# Sixteen questions about a nanobody and a glutaredoxin

Target, a glutaredoxin from Pseudomonadota: MEDLKQQMQDLVTLNPVVLFMKGTKSFPTCGFSGRAAQILKACGVNFVDVNVLADPEIVPVLRDFANWPTIPVLYINGEFIGGADIMTEMYQNGELQQKLAGLTRAVA

Starting nanobody: EVQLVESGGGLVQAGGSLGLSCSASGLSFRFYTNGWYRQAPGKQREFVARIERDGSTKYADTVKGRFTISRDNAKNTVYLQMNSLKPEDTAVYYCSSSLEGSGEYWGQGTLVTVSS

Modelled complex:
């Protein structure tokens, strides 16, 4: 039996793009989470969404796991990236697209 | 590496019951949609039951009322309780795990034979 922190580590290791968010990518329940999901969709990548509201244990554990106080939280290839504001800045300057480019073009 | 392993298959008389289990390594069922599918000899694989990330369930019409899917996130195990079994339930049963934005994962299958 693995604790929730280990389950989060396994998830971000197995899946190249993981977004922890309020709601789902189809039905965000928070404007910050909605923006984060929209940015990833605009980048054309598949990503795994985790609705942190589905289980009350998720938020406290995620704050400790990511060492980050707010939702959403983005991971790419197991690396903590940031929340909605960081994603917005990286999207506007092209850095996010560069980090995701290898994932969308892995099959050439 | 992700591995899903089914267990609990076997021979059972019509009208009987059988419980299937699916355990995973490298993947935590808590974050995924999990399901059971079956394939009878000479037929295409067909949907049996699904449990969503939020715990909601769906069943094929042919098993509704007789089969129950459940999940134990602490044990990382998905179950299929099969009651009132019929010969037409004879098949290899596969567990699956999937999530939009991820891949699909399948076990090797466990054979269930229902004799009359």
């Amino acid at each position: 039996m693995e604790d929730l922190k280990q389950q989060m580590q396994d998830l971000v290791t197995l899946n190249p793009v993981v977004l922890f968010m309020k709601g789902t990518k189809s039905f965000p329940t928070c404007g910050f989470s909605g923006r984060a999901a929209q940015i990833l969709k605009a980048c054309g990548v598949n990503f795994v969404d985790v609705n942190v509201l589905a289980d009350p244990e998720i938020v406290p554990v995620l704050r400790d796991f990511a060492n980050w106080p707010t939702i959403p939280v983005l991971y790419i290839n197991g690396e903590f990236i940031g929340g909605a504001d960081i994603m917005t800045e990286m999207y506007q300057n092209g850095e996010l697209q560069q980090k995701l480019a290898g994932l969308t073009r892995a099959v050439a | 590496e992700v591995q899903l392993v089914e267990s609990g298959g076997g021979l059972v008389q019509a009208g009987g019951s059988l419980g299937l289990s699916c355990s995973a390594s490298g993947l935590s069922f808590r974050f995924y949609t999990n399901g059971w599918y079956r394939q009878a000899p000479g037929k295409q694989r067909e949907f049996v039951a699904r449990i969503e990330r939020d715990g909601s369930t769906k069943y094929a019409d042919t098993v509704k009322g007789r089969f129950t899917i459940s999940r134990d996130n602490a044990k990382n195990t998905v179950y299929l309780q099969m009651n009132s079994l019929k010969p037409e339930d004879t098949a290899v049963y596969y567990c699956s795990s999937s999530l939009e934005g991820s891949g699909e994962y399948w076990g090797q299958g466990t054979l269930v034979t229902v004799s009359s």

The target's site combines a helical stretch (Leu4, Gln7, Asp10, Leu11, Leu14), a strand (Val48, Asp49, Val50) and loop residues including Asn15, Lys25, Asn46 and Asp55. The nanobody's CDR1 faces mainly the helix, while CDR2 and CDR3 reach the strand and loops. Numbering is sequential along each chain, with no antibody scheme applied.

All structures and binding changes here come from a computer model's assessment of each variant, and none is measured. Swaps are always in the binder, and each design is compared with the baseline, the best design so far.

## 1. Y32L+L99F

Q: In CDR1, Tyr32 rests against the target's Leu11 and hydrogen-bonds to Asn15. In CDR3, Leu99 touches the target's Val48. Does Y32L+L99F weaken or strengthen the predicted grip?

A: It weakens it greatly, and the binder can no longer be placed reliably. Leucine cannot make tyrosine's hydrogen bond, and phenylalanine may crowd Val48. Either could be responsible.

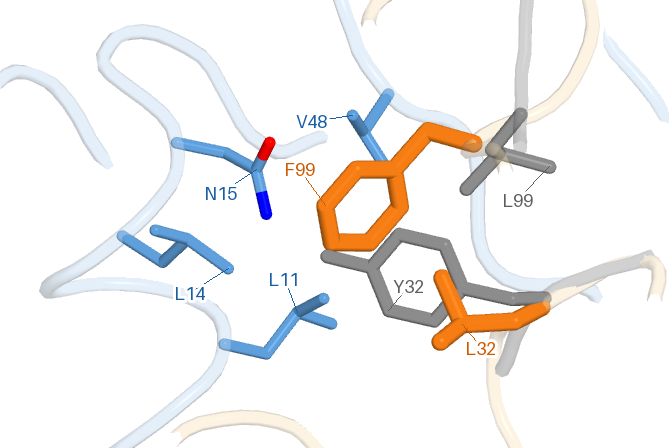
Y32L+L99F overlaid on the baseline pose near the target's Leu11, Asn15 and Val48, with old side chains gray, new ones orange and target residues blue. The close-ups each come from a single predicted structure, whose polar contacts are dashed; some don't hold up in repeat predictions, and the text doesn't count them.

## 2. S98Y+S102D+G103A

Q: In CDR3, Ser102 hydrogen-bonds to the target's Asn15, while Ser98 and Gly103 have no lasting contacts. Suppose we introduce S98Y+S102D+G103A: what happens to predicted binding?

A: It decreases, and the pose becomes uncertain. Added bulk at 98 or a charge at 102 might disturb the loop, but the swaps cannot be judged separately.

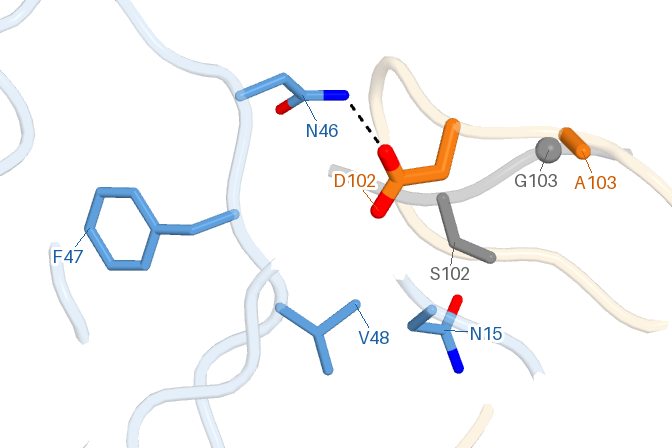
S102D and G103A with the target's Asn15, Asn46, Phe47 and Val48.

## 3. S28R+Y32F+S102T

Q: Ser28 in CDR1 lies against the target's Gln7, and the binder's Tyr32 and Ser102 both bond to Asn15. Pick the word for the predicted binding of S28R+Y32F+S102T: stronger or weaker?

A: Weaker, by a wide margin, with no dependable pose. Phenylalanine keeps the ring but lacks the hydroxyl, which may matter to Asn15, though the other swaps could also contribute.

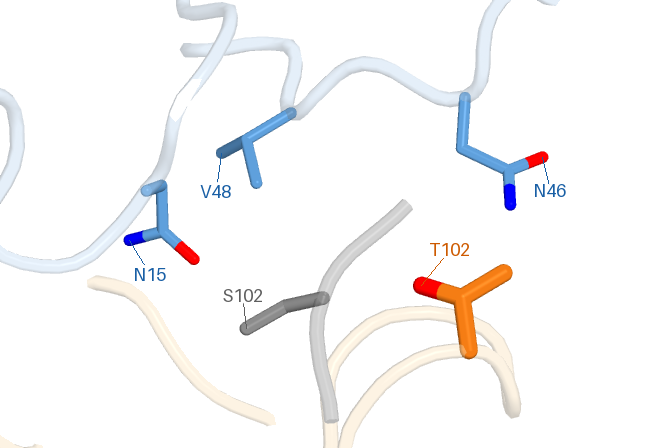
S102T overlaid on the baseline pose beside the target's Asn15, Asn46 and Val48.

## 4. S28V+Y32R+S102L

Q: Take the same three residues, which touch the target's Gln7, Leu11 and Asn15. Is S28V+Y32R+S102L predicted to bind more strongly than the baseline?

A: No, far more weakly, and the model settles on no arrangement. Arginine puts a charge where a ring covered the greasy Leu11, and Leu102 has no hydroxyl to offer. Both are plausible costs.

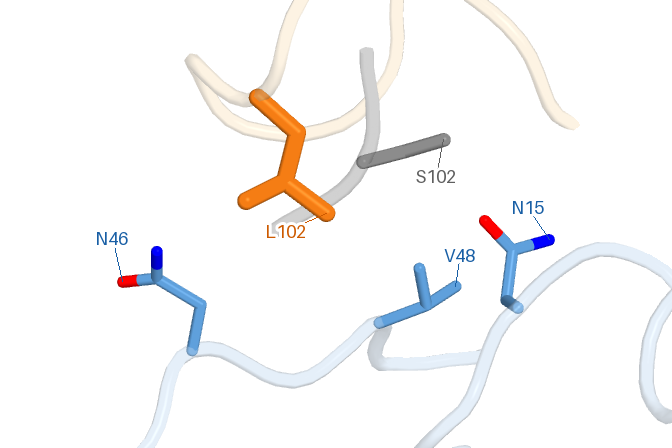
S102L overlaid on the baseline pose near the target's Asn15, Asn46 and Val48.

## 5. S28G+F31L+G101Y

Q: Ser28 touches the target's Gln7, Phe31 nestles among Gln7, Leu11 and Val50, and Gly101 grazes Lys25 and residues 46 to 48. Is modelled complex formation favored or disfavored by S28G+F31L+G101Y?

A: Strongly disfavored, with no trustworthy pose. Leucine may be too small to bridge helix and strand as Phe31 does, although its effect is not isolated.

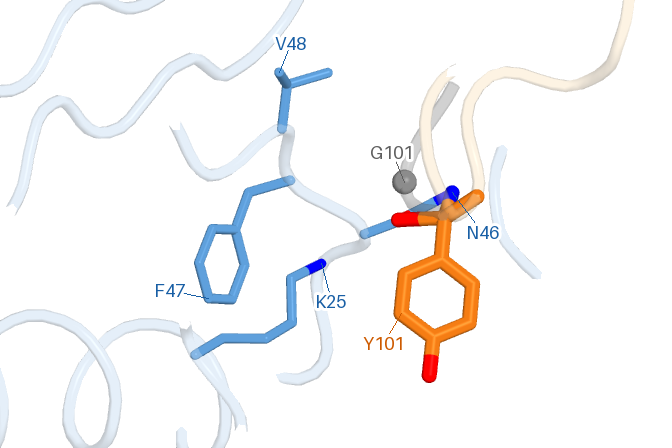
G101Y with the target's Lys25, Asn46, Phe47 and Val48.

## 6. G101Y+S102Y+Y105W

Q: In CDR3, Gly101 skims the target, Ser102 bonds to its Asn15, and Tyr105 brushes its Leu14. True or false: G101Y+S102Y+Y105W is predicted to favor binding.

A: False; it is about unchanged, so the baseline stays. Tyr101 meets the target's Asn46, and Tyr102 lies along Asn46, Phe47 and Val48, hydrogen-bonding to the Phe47 backbone. Trp105 still only brushes Leu14. However, position 102 gives up Asn15, and the binder's Leu27 leaves Leu14, so gains and losses may cancel. This edge of the site appears to have room for large rings.

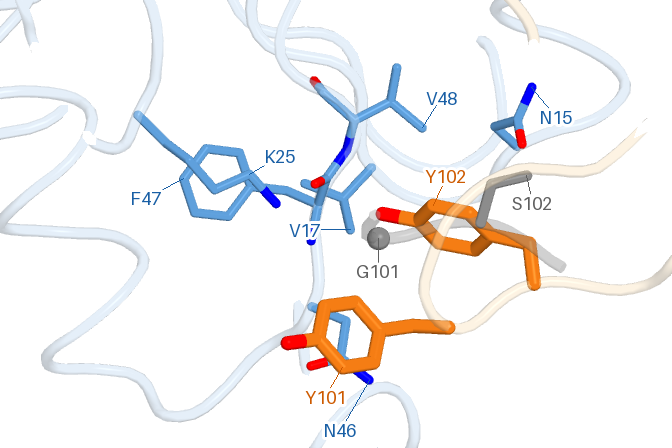
G101Y and S102Y near the target's Asn15, Lys25, Asn46, Phe47 and Val48.

## 7. G103A

Q: Gly103 in CDR3 makes no lasting contact with the target. Does G103A alone weaken or strengthen the predicted grip?

A: It strengthens it greatly and becomes the baseline. Ala103 has no steady contact either, but the binder's Glu100 gains a salt bridge with the target's Lys25. Alanine restricts the backbone more than glycine, so it may hold the loop in a useful shape. In design 2, its companions probably masked this benefit.

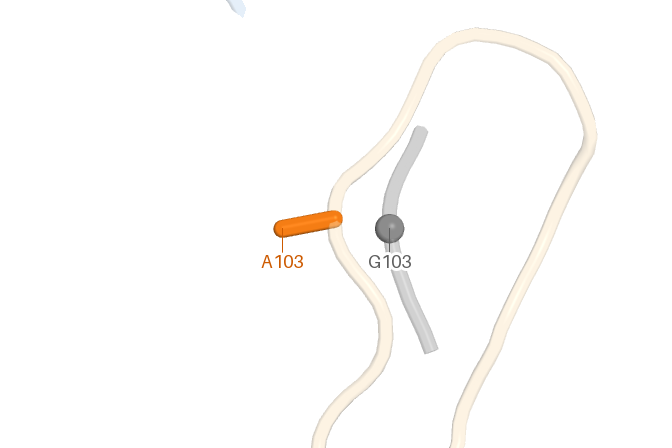
G103A, with no target residue close enough to be drawn.

## 8. E100G

Q: Glu100 lies against the target's Lys25, making a backbone hydrogen bond and that salt bridge. If we introduce E100G, what happens to predicted binding?

A: It drops sharply. Gly100 keeps no stable contact. Removing the carboxylate removes the charge pair, and a more flexible loop may explain why the backbone bond goes too.

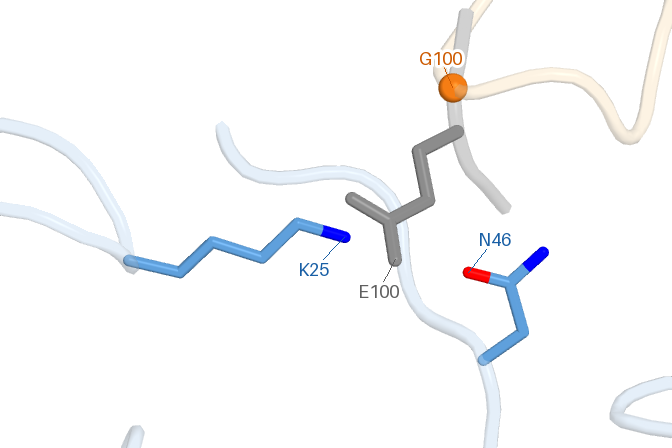
E100G beside the target's Lys25 and Asn46.

## 9. F31K+Y32Q+S102L

Q: Phe31 and Tyr32 both cover the target's Leu11, while Ser102 now only grazes Asn15 and Val48. Stronger or weaker: which describes the predicted binding of F31K+Y32Q+S102L?

A: Much weaker, and the pose is unresolved. Two aromatic rings give way to flexible polar chains, probably a poor match for Leu11 and Val50. The share due to Leu102 is unknown.

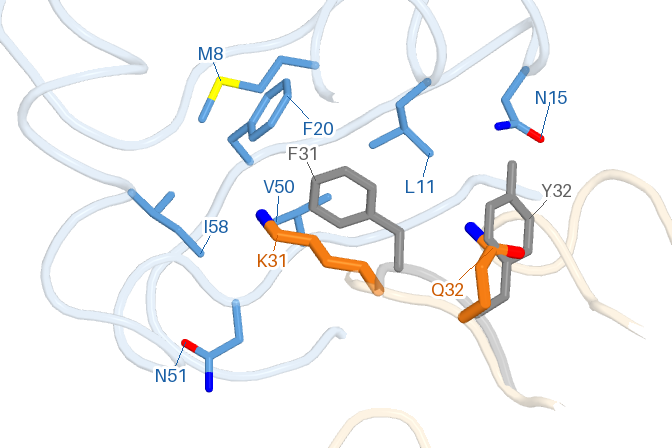
F31K and Y32Q overlaid on the baseline pose near the target's Met8, Leu11, Asn15 and Val50.

## 10. S28A+K58N

Q: Ser28 sits against the target's Gln7, and Lys58 in CDR2 has no regular partner on the target. Is S28A+K58N a stronger predicted binder than the baseline?

A: Yes, stronger, and both swaps carry forward. Ala28 still touches Gln7, so the hydroxyl seems dispensable, and Asn58 makes no steady contact. The contacts do not explain the gain or show which swap supplies it.

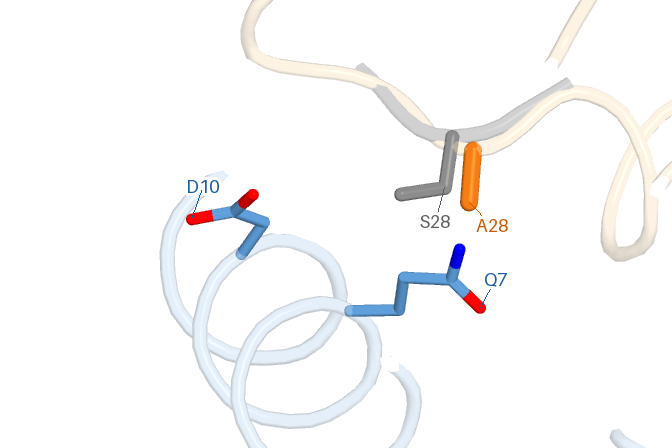
S28A beside the target's Gln7 and Asp10.

## 11. R30L

Q: Arg30 in CDR1 leans on the target's Leu4, hydrogen-bonds to Gln7 and forms a salt bridge with Asp55. Does R30L favor or disfavor the modelled complex?

A: It disfavors it heavily, leaving no reliable pose. Leucine might suit Leu4, but it can replace neither polar interaction. The position seems to need arginine's long chain and charged tip.

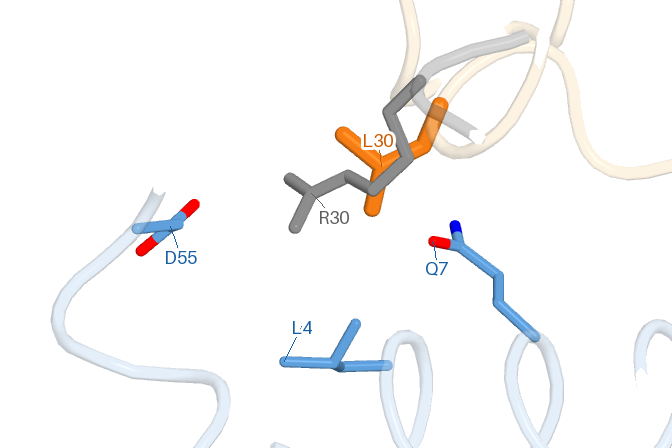
R30L with the target's Leu4, Gln7 and Asp55.

## 12. E52D

Q: Glu52 in CDR2 has no persistent target contact. True or false: E52D is expected to favor binding.

A: False; predicted binding falls steeply. Asp52 keeps the charge, is one carbon shorter and likewise makes no steady contact. The contacts offer no explanation.

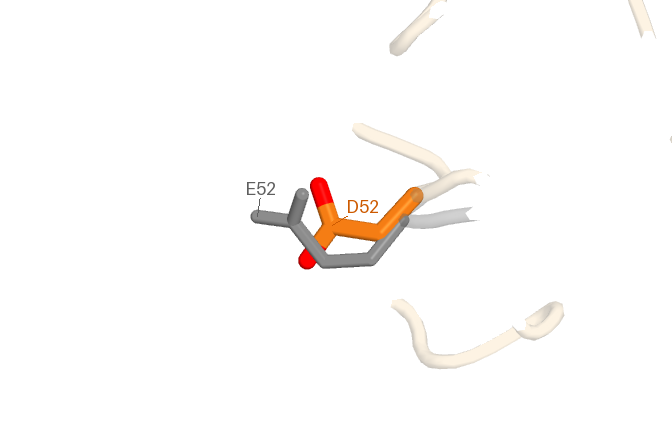
E52D, with no target residue near enough to be shown.

## 13. R30D+R53K+A103T

Q: Arg30 pairs with the target's Asp55. Arg53 in CDR2 forms a salt bridge with Asp49 and hydrogen-bonds to its backbone, while Ala103 just grazes Asn15. Does R30D+R53K+A103T weaken or strengthen the predicted grip?

A: It weakens it severely, and the binder's placement is uncertain. Asp30 would bring a negative charge toward Asp55, a likely source of repulsion. Lys53 and Thr103 cannot be assessed from this combination.

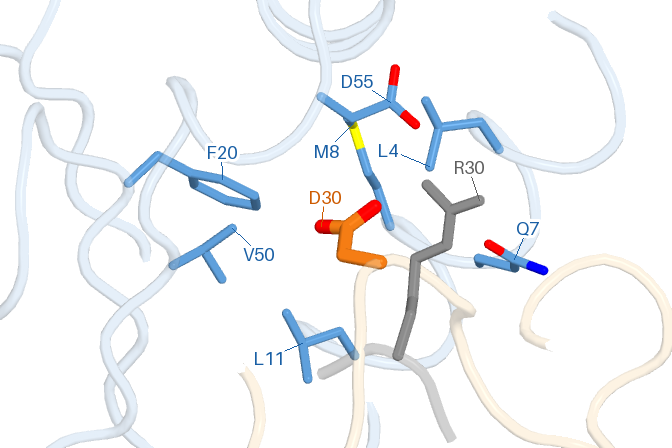
R30D overlaid on the baseline pose near the target's Leu4, Gln7 and Asp55.

## 14. R53L

Q: Arg53 holds the target's Asp49 by both side chain and backbone. Suppose we introduce R53L: what happens to predicted binding?

A: It decreases greatly. Leu53 has no lasting contact, and the binder's Glu100 loses its backbone bond to Lys25, although Ser102 regains its bond to Asn15. Arg53 therefore seems to help position the whole binder.

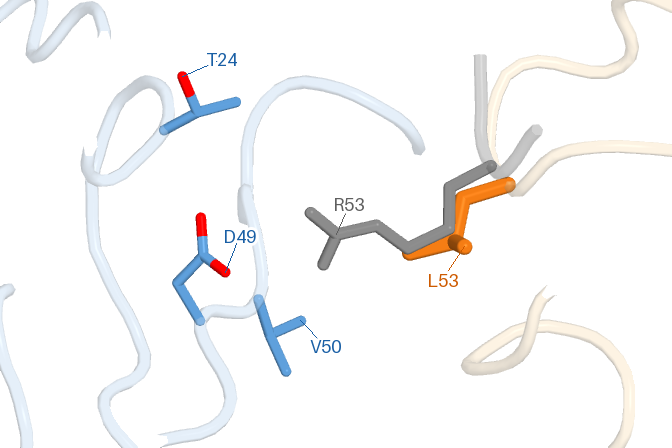
R53L near the target's Thr24, Asp49 and Val50.

## 15. A28Q+F31Y

Q: Ala28 touches the target's Gln7, and Phe31 fits against Gln7, Leu11 and Val50. Choose a word for the predicted binding of A28Q+F31Y: stronger or weaker?

A: Weaker, and substantially so, without a credible pose. Tyrosine may push a hydroxyl into a greasy space, or glutamine may crowd Gln7.

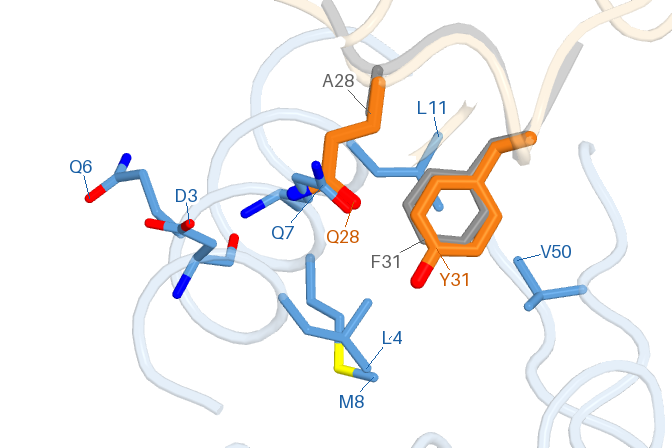
A28Q+F31Y overlaid on the baseline pose near the target's Gln7, Met8, Leu11 and Val50.

## 16. G26R+T33I+E52D

Q: Gly26 in CDR1 skims the target's Asp10 and Leu14, while Thr33 and Glu52 make no steady contacts. Is G26R+T33I+E52D predicted to bind more strongly than the baseline?

A: Yes, stronger, and all three swaps are kept. Arg26 forms a salt bridge with Asp10, while Ile33 and Asp52 have no lasting target partners. The new charge pair is a plausible cause, though it is not isolated. E52D was very costly alone, so either its companions outweigh it or its effect depends on them.

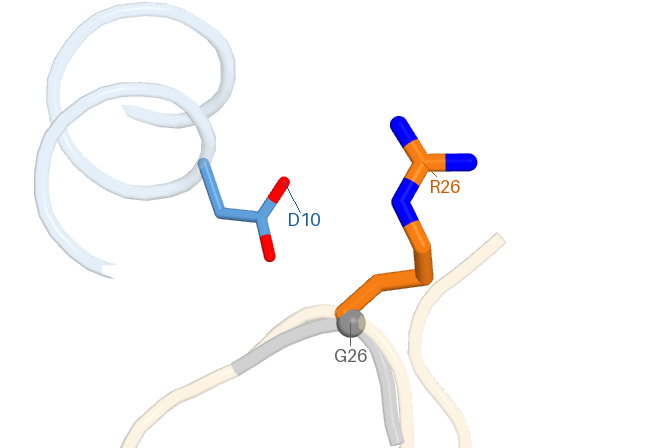
G26R beside the target's Asp10.

## What this target wants

The best design carries G26R+S28A+T33I+E52D+K58N+G103A. Its predicted binding is far better than the starting nanobody's, and its interface is modelled with confidence.

Final nanobody: EVQLVESGGGLVQAGGSLGLSCSASRLAFRFYINGWYRQAPGKQREFVARIDRDGSTNYADTVKGRFTISRDNAKNTVYLQMNSLKPEDTAVYYCSSSLEGSAEYWGQGTLVTVSS

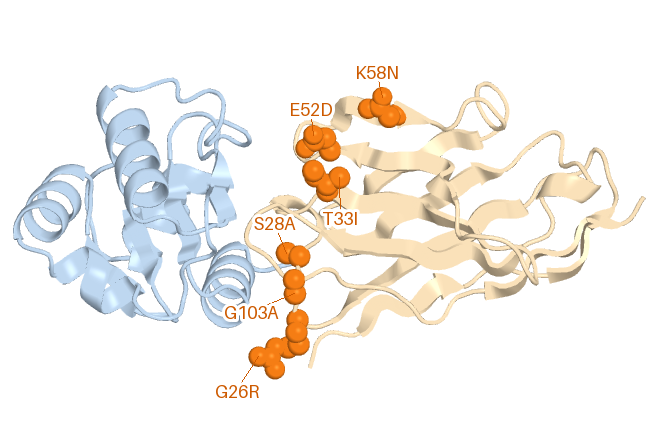
The whole final complex, with the target pale blue, the binder pale orange and side chains that differ from the start as orange spheres.

The predictions favor a hydrophobic center ringed by complementary charges. The binder's Phe31 and Tyr32 cover the target's Leu11, with Phe31 reaching Val50 and Tyr32 bonding to Asn15. Every design that alters either ring fares much worse, though always alongside other swaps. The binder's Leu99 and framework Val2 add nonpolar contacts with Val48 and Leu14.

Single swaps give the clearest support to three charged binder residues: Arg30 facing Asp55, Arg53 facing Asp49 and Glu100 facing Lys25. Arg26 facing Asp10 may be a useful addition. The predictions also favor alanine over glycine at 103, probably for loop shape, and are consistent with a small side chain at 28.

They argue against removing those charge pairs or disturbing the aromatic center. Extra bulk at 101 and 102 brings contacts without a net predicted gain, and E52D shows that even a conservative swap with no steady target contact can be costly.